# Nanobody variants against an EfeO-type cupredoxin-like protein

The target was an EfeO-type cupredoxin-like domain-containing protein.

Target sequence: MKYTVLLALAGILTIPPAFAQPAAGPILVEMVEFAFHPAAIRLRVGQSVTLRFVNRGQIAHQFVADVLRTIPAVVNDSKMRIELPGLDSLRLQPGESATIQFVLRQRGRFRFACTIEGHREAGMEGVLEVY

Starting nanobody, numbered sequentially along the chain: QVQLQESGGGLVQPGGSLRLSCAASGFTFSKSLMNWVRQAPEKGLEWVSAIMPKPTLTYYKDSVKGRFTVSRDNAKNTLYLQMNSLKPEDAAQYYCAKKRGENGRPAYYRGQGTQVTVSS

Modelled complex:
Amino acid sequence: MKYTVLLALAGILTIPPAFAQPAAGPILVEMVEFAFHPAAIRLRVGQSVTLRFVNRGQIAHQFVADVLRTIPAVVNDSKMRIELPGLDSLRLQPGESATIQFVLRQRGRFRFACTIEGHREAGMEGVLEVY
Amino acid sequence: QVQLQESGGGLVQPGGSLRLSCAASGFTFSKSLMNWVRQAPEKGLEWVSAIMPKPTLTYYKDSVKGRFTVSRDNAKNTLYLQMNSLKPEDAAQYYCAKKRGENGRPAYYRGQGTQVTVSS
């Protein structure tokens, strides 16, 4: 007495409709004498964010935000990718660009500035607004 | 009303010198960062130099550093640019400029400008 039990494998992968997420490019932040453009950057809490800094000025500028000193960040330019436990500063010469990628896990307003001597006092500052 | 009046431009040979002046009124000059910007034909506005209210704190684009000197006389509400060792690439309309401060977008109050021409 022989009987074969065939298990029908229901290999139907029901993939839900993909939610169309727009390709989120980096948020461009331009550095000039003596400003960040934009100076107010709106971010969502818990969301991975990429900022692309471009120094379009004629002298060096840097980005410093105290909130980023203690959180992991990925810094990338045309030559290298660097993973940091915290970002102290990002300094760019004229024409240079770099990206930083991070996650902020608390809502709030977090100041940033160019801390090269006199630049903050000249108005080179801004805010990360985390909702 | 912010008013700025540039003067001192002219025609010089390569290697020559000029001194630009800017008379300022309509704002507290002694508390303002002041800029020199320039525009060559068919080019955008290019930042050249700045000086803080504290006159010992000055900034220059790399290509003019060592050749140009920005200074100010706060008692006379006057900004200066001493330009030495002038090169053909320095030829432009020069403007005295004060930042307008629009949501981090760089914009300037400026005067009519003064022309600097460098020719052999």

All structures and binding outcomes here were predicted rather than measured.

Design 1. The variant with Leu33 to Ala in CDR1 and Leu57 to Val in CDR2 was a keeper, predicted to bind better than the start. Leu33 had rested against target Phe34 and Ala122, whereas alanine reached only Ala122, and Val57 preserved the leucine's contact with target Glu117. Binder Met52 now settled against target Phe34 and Ala122, while binder Tyr59 left Phe34 and binder Arg105 formed a salt bridge with target Glu30. Trimming residue 33 may have made room for the methionine, but neither mutation was tested alone. This design became the current lead.

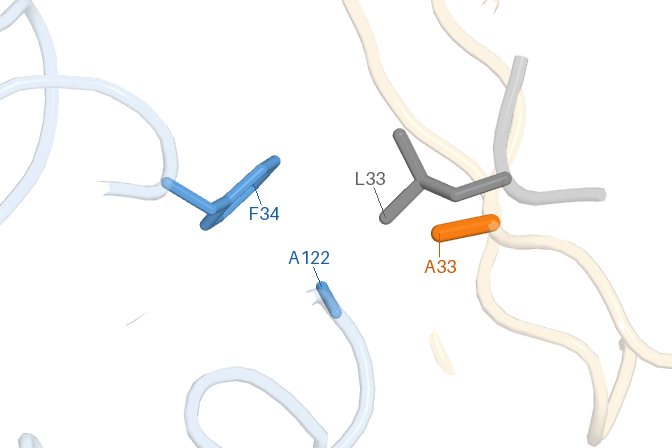
Leu33 to Ala beside target Phe34 and Ala122, with the old side chain in gray, the new one in orange and target residues in blue. Here and below, any dashes link polar atoms that lie close in one sampled model; the text counts only contacts that most of the models share.

Design 2. With Pro53 to Tyr in CDR2 and Lys99 to Asn in CDR3, predicted binding moved upward. Pro53 had made no lasting contact, but the tyrosine lay against target Glu121 and hydrogen-bonded to its backbone. Lys99 had bonded to the backbone of target Phe34 and Gly123, and the shorter asparagine bonded to that of Glu33 instead. Binder Met52 lost its contact with target Ala122. Either new interaction could have contributed, and both mutations passed into the current lead.

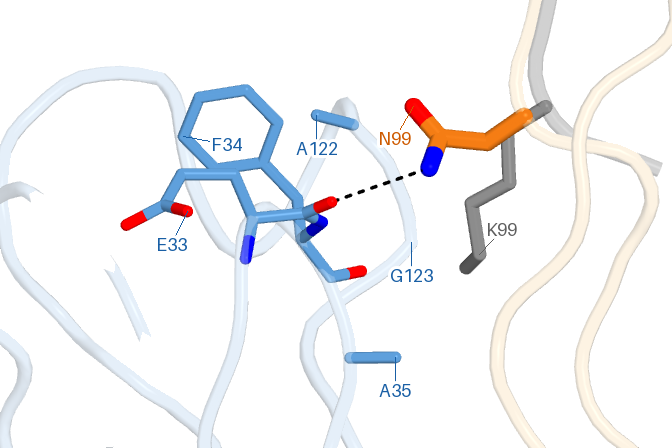
Lys99 to Asn, with target Glu33, Phe34, Ala35, Ala122 and Gly123.

Design 3. The model estimated that Tyr59 to Asn in CDR2, together with Arg105 to Ser in CDR3, greatly diminished binding. Tyr59 had touched target Ile59 and His119 and hydrogen-bonded to the backbone of Glu117, while asparagine kept only the Ile59 contact. Ser105 lost both the packing and the backbone hydrogen bond that arginine had made with target His37. Binder Met52 regained target Ala122, but shortening side chains in both loops probably gave up too much. The current lead stood.

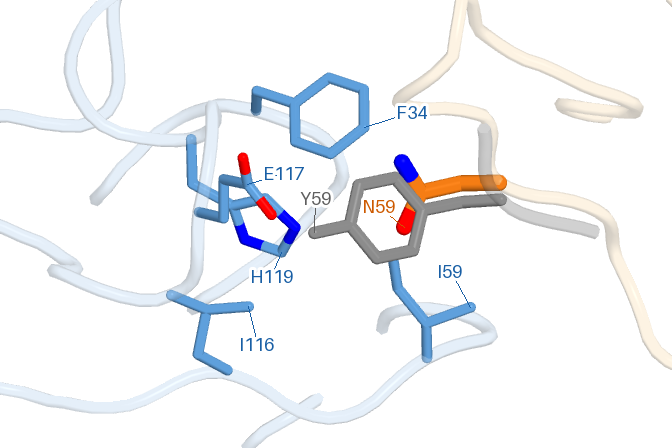
Tyr59 to Asn, with target Phe34, Ile59, Ile116, Glu117 and His119.

Design 4. The Gly101 to Arg variant in CDR3 was worth keeping, with better predicted binding. Glycine had offered the target no stable contact, whereas arginine hydrogen-bonded to the backbone of target Phe36, and binder Pro106 picked up target His37. A long side chain ending in hydrogen-bond donors seemed well suited to reaching this strand. The mutation joined the current lead.

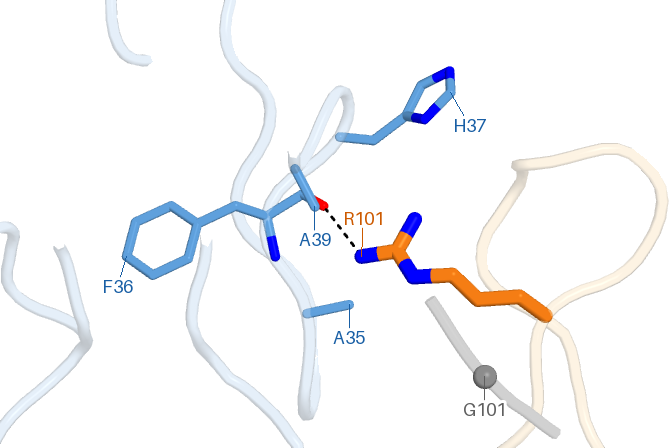
Gly101 to Arg, with target Ala35, Phe36, His37 and Ala39.

Design 5. For Met52 to Phe in CDR2 with Tyr108 to His in CDR3, the direction of predicted binding was steeply downward. Met52 had fitted against target Phe34 and Gly118, and Tyr108 had hydrogen-bonded to the backbone of target Glu33. The variant could not be placed reliably on the target, leaving no new contacts to inspect. A rigid ring may have fitted poorly where methionine could bend, or histidine may have lacked tyrosine's reach. Neither mutation was kept.

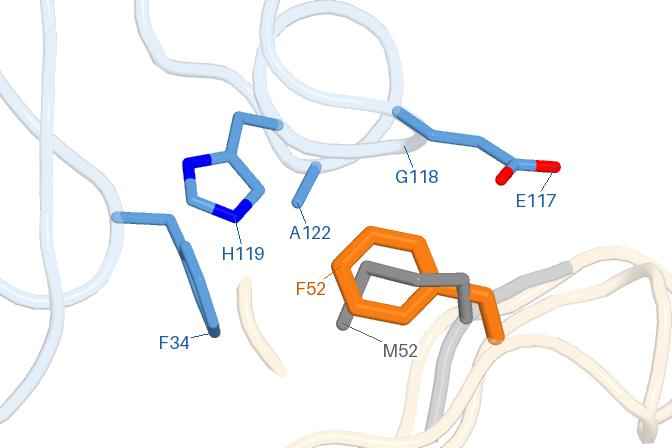
Met52 to Phe, with target Phe34, Glu117, Gly118, His119 and Ala122.

Design 6. By the model's estimate, Arg105 to Asn left binding about the same. Asparagine still lay against target His37 and added a hydrogen bond to it, but neighboring binder Gly104 lost its backbone bond to that histidine. This looked like an even exchange, and the current lead retained arginine.

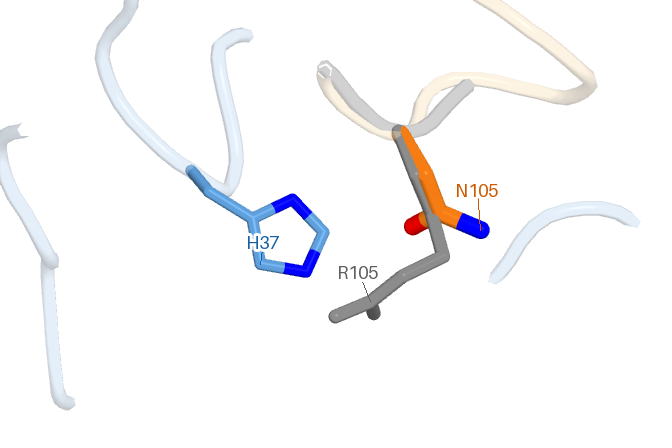
Arg105 to Asn beside target His37, with the old binder superimposed on the new pose.

Design 7. The Asn99 to Lys variant was one to drop, predicted to bind far worse. Asparagine had bonded to the backbone of target Glu33 and leaned on Phe34, whereas the restored lysine merely grazed Phe34, Ala35 and Ala122. Binder Tyr59 also lost target Ile116. This reversal isolated the value of Asn99 in the current lead, suggesting that a short, neutral amide suited the site better than a long, charged chain.

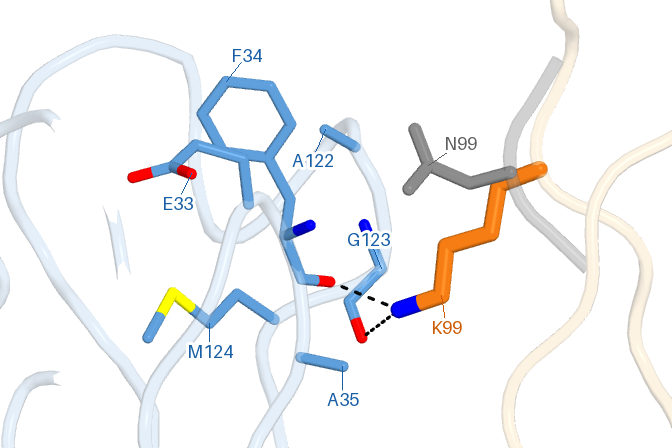
Asn99 to Lys, with target Glu33, Phe34, Ala35, Ala122, Gly123 and Met124.

Design 8. Ala50 to Asn in CDR2, combined with Arg105 to Asn, sent predicted binding sharply downward. Residue 50 still touched target Phe34, and Asn105 hydrogen-bonded to target His37 in place of arginine's packing. Binder Met52 gained target His119 and Ala122, but binder Asn99 and Gly104 lost their bonds to target Glu33 and His37, respectively. Because Asn105 alone had been roughly neutral, suspicion fell on Asn50, a larger, polar group beside a hydrophobic ring. The design was set aside.

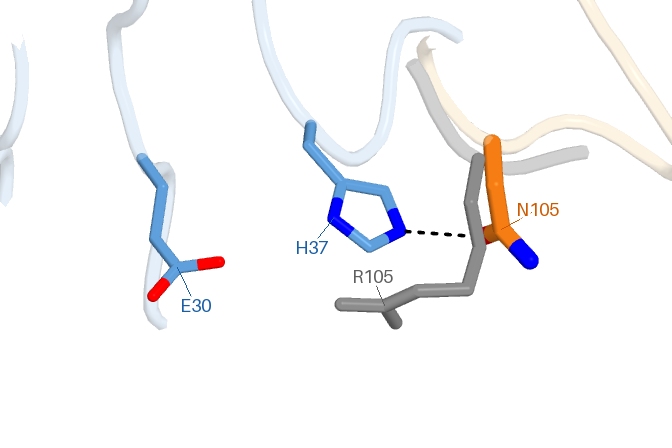
Arg105 to Asn, with target Glu30 and His37.

Design 9. The calculation indicated that Lys54 to Arg in CDR2 with Pro106 to Lys in CDR3 diminished binding. Arg54 turned a glancing contact with target Glu117 into a salt bridge. Lys106 kept proline's contacts with target Val32 and His37 and added a backbone hydrogen bond to His37, but lost Ala35. Binder Arg101 also lost its bond to target Phe36, and binder Tyr59 came off target Ile116. Removing proline may have loosened the loop, although the two effects were not separated. The current lead was unchanged.

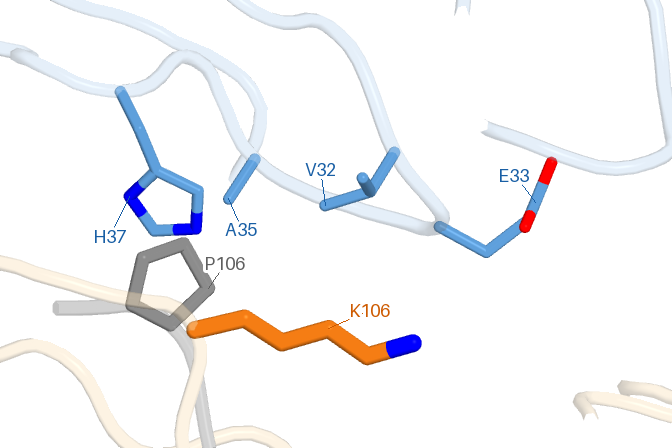
Pro106 to Lys, with target Val32, Glu33, Ala35 and His37.

Design 10. The variant pairing Ala33 to Val with Met52 to Tyr was discarded, as its predicted binding was far worse. In the current lead, Ala33 met target Ala122, and Met52 met target Phe34 and Gly118. With both enlarged, no trustworthy arrangement of the complex emerged. Crowding was a plausible cause, consistent with the earlier aromatic substitution at position 52.

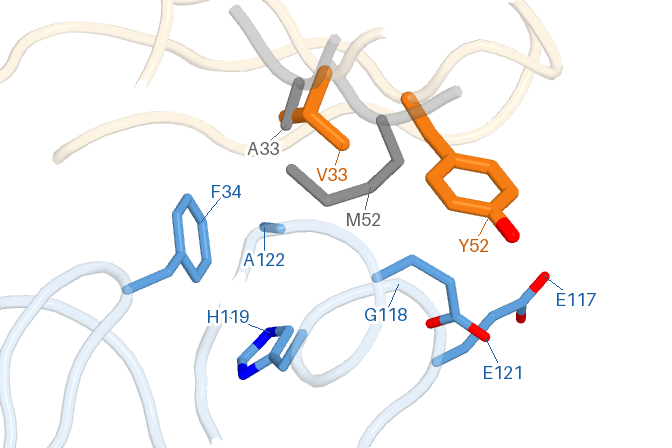
Met52 to Tyr and Ala33 to Val, with target residues including Phe34, Gly118 and Ala122.

Design 11. With Asn35 to Leu in CDR1 and Arg101 to Asn, predicted binding fell a long way. Leucine packed against target Phe34, which Asn35 had only brushed, but Asn101 lost arginine's bond to target Phe36 and found no steady partner. Binder Asn99 switched from the backbone of target Glu33 to that of Ala122, which binder Met52 now also touched. Binder Tyr59 and Arg105 lost target Ile116 and His37, respectively. The added hydrophobic contact apparently could not offset these changes, and neither mutation advanced.

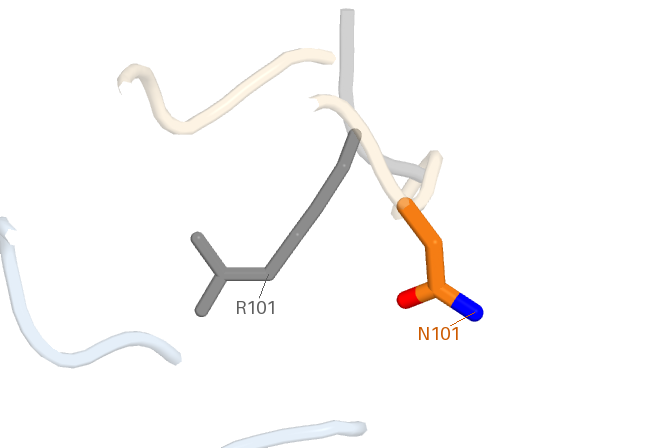
Arg101 to Asn, with the old binder superimposed on the new pose and no target residue near enough to draw.

Design 12. The model estimated that Ala33 to Ile with Arg105 to Gly weakened binding greatly. Isoleucine kept alanine's contact with target Ala122 and added Phe34, while glycine scarcely reached target His37, where arginine had rested. Along CDR3, Arg101 and Gly104 lost their bonds to target Phe36 and His37, and binder Pro106 left target Ala35. Either a more flexible loop or extra bulk at position 33 could have caused that retreat. The current lead held.

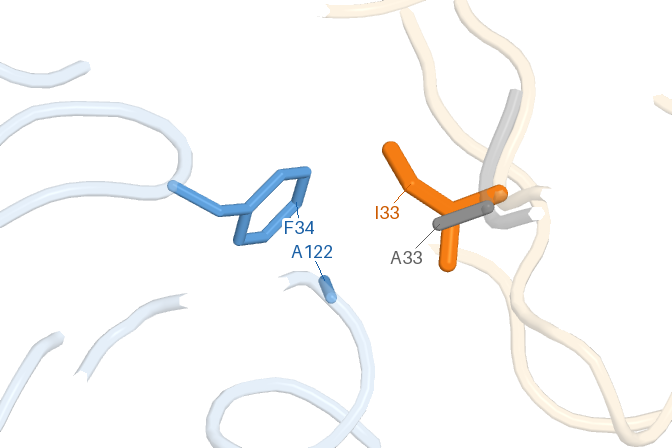
Ala33 to Ile, with target Phe34 and Ala122.

Design 13. The Asn35 to Ile variant was dropped, with far poorer binding expected. Asparagine had only skimmed target Phe34, yet replacing it left no dependable model of the complex. The contacts did not explain so large an effect. Perhaps the branched, nonpolar side chain disturbed the nanobody's own packing beneath the loops.

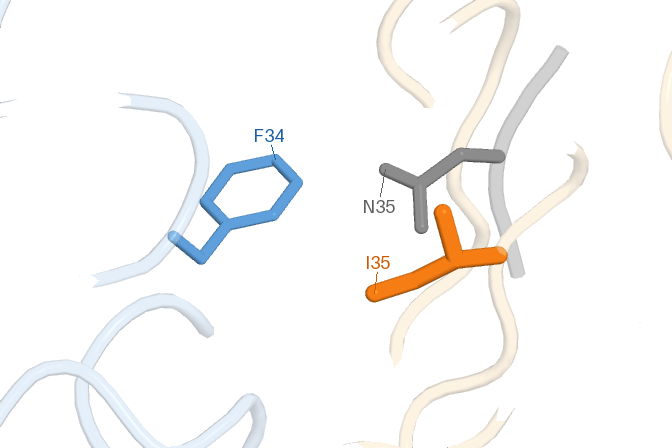
Asn35 to Ile beside target Phe34.

Design 14. For Arg101 to Ala, predicted binding went down. The hydrogen bond to the backbone of target Phe36 disappeared, alanine made no persistent contact, and other contacts were unchanged. Together with design 4, this suggested that arginine's reach mattered, rather than simply the removal of a flexible glycine. Arg101 stayed.

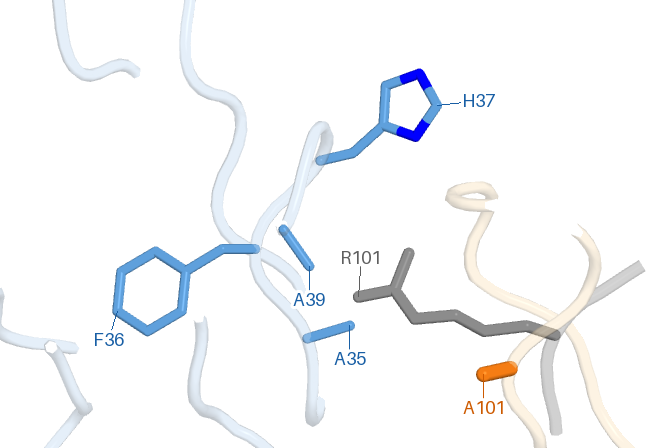
Arg101 to Ala, with target Ala35, Phe36, His37 and Ala39.

Design 15. Asn99 to Leu with Arg101 to Ile was estimated to reduce binding severely. Asn99 and Arg101 had bonded to the backbone of target Glu33 and Phe36, and the variant gave no reliable binding geometry. Neither replacement side chain could form hydrogen bonds, which probably deprived CDR3 of its anchors, though their individual shares were unknown. The current lead remained.

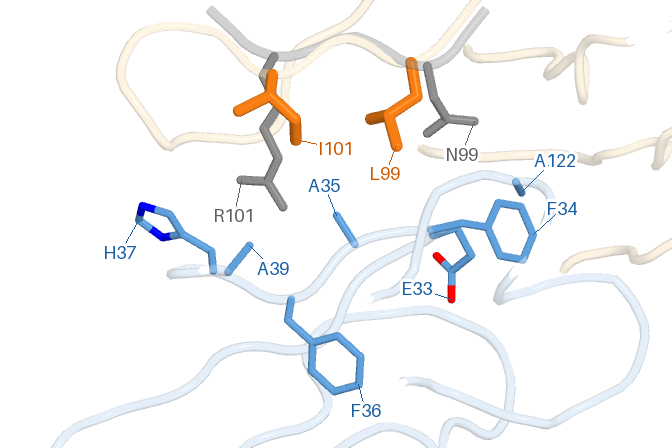
Asn99 to Leu and Arg101 to Ile, with target residues including Glu33, Phe34, Phe36 and His37.

The best overall was design 4, predicted to bind far better than the start. It carried Leu33 to Ala, Pro53 to Tyr, Leu57 to Val, Lys99 to Asn and Gly101 to Arg.

Final sequence: QVQLQESGGGLVQPGGSLRLSCAASGFTFSKSAMNWVRQAPEKGLEWVSAIMYKPTVTYYKDSVKGRFTVSRDNAKNTLYLQMNSLKPEDAAQYYCAKNRRENGRPAYYRGQGTQVTVSS

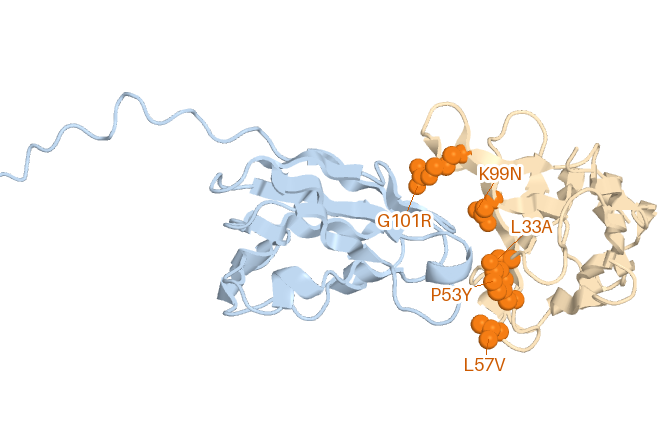
The whole final complex, with the target in pale blue, the binder in pale orange and side chains differing from the start as orange spheres.

The predictions favored a close, mostly nonpolar fit around target Phe34, supplied by binder Trp47, Ala50 and Met52, with a small Ala33 against target Ala122. Framework Trp47 also covered target Glu33, Gln58 and Ile59, with binder Lys61 beside Gln58. In CDR2, the preferred design had Tyr53, Val57 and Tyr59 along target Ile116 to Glu121, the tyrosines combining packing with hydrogen bonds to the backbone.

In CDR3, the predictions favored hydrogen-bonding side chains of suitable length, most clearly a short Asn99 for the backbone of target Glu33 and a long Arg101 for that of Phe36. Binder Tyr108 also bonded to target Glu33, while binder Gly104, Arg105 and Pro106 held target His37, with asparagine tolerated at 105. Single mutations argued against Lys99, Ala101 or Gly101, and Ile35 in the binder. Paired mutations argued, less certainly, against bulk at 33, asparagine at 50, aromatic rings at 52, and giving up Tyr59 or Pro106.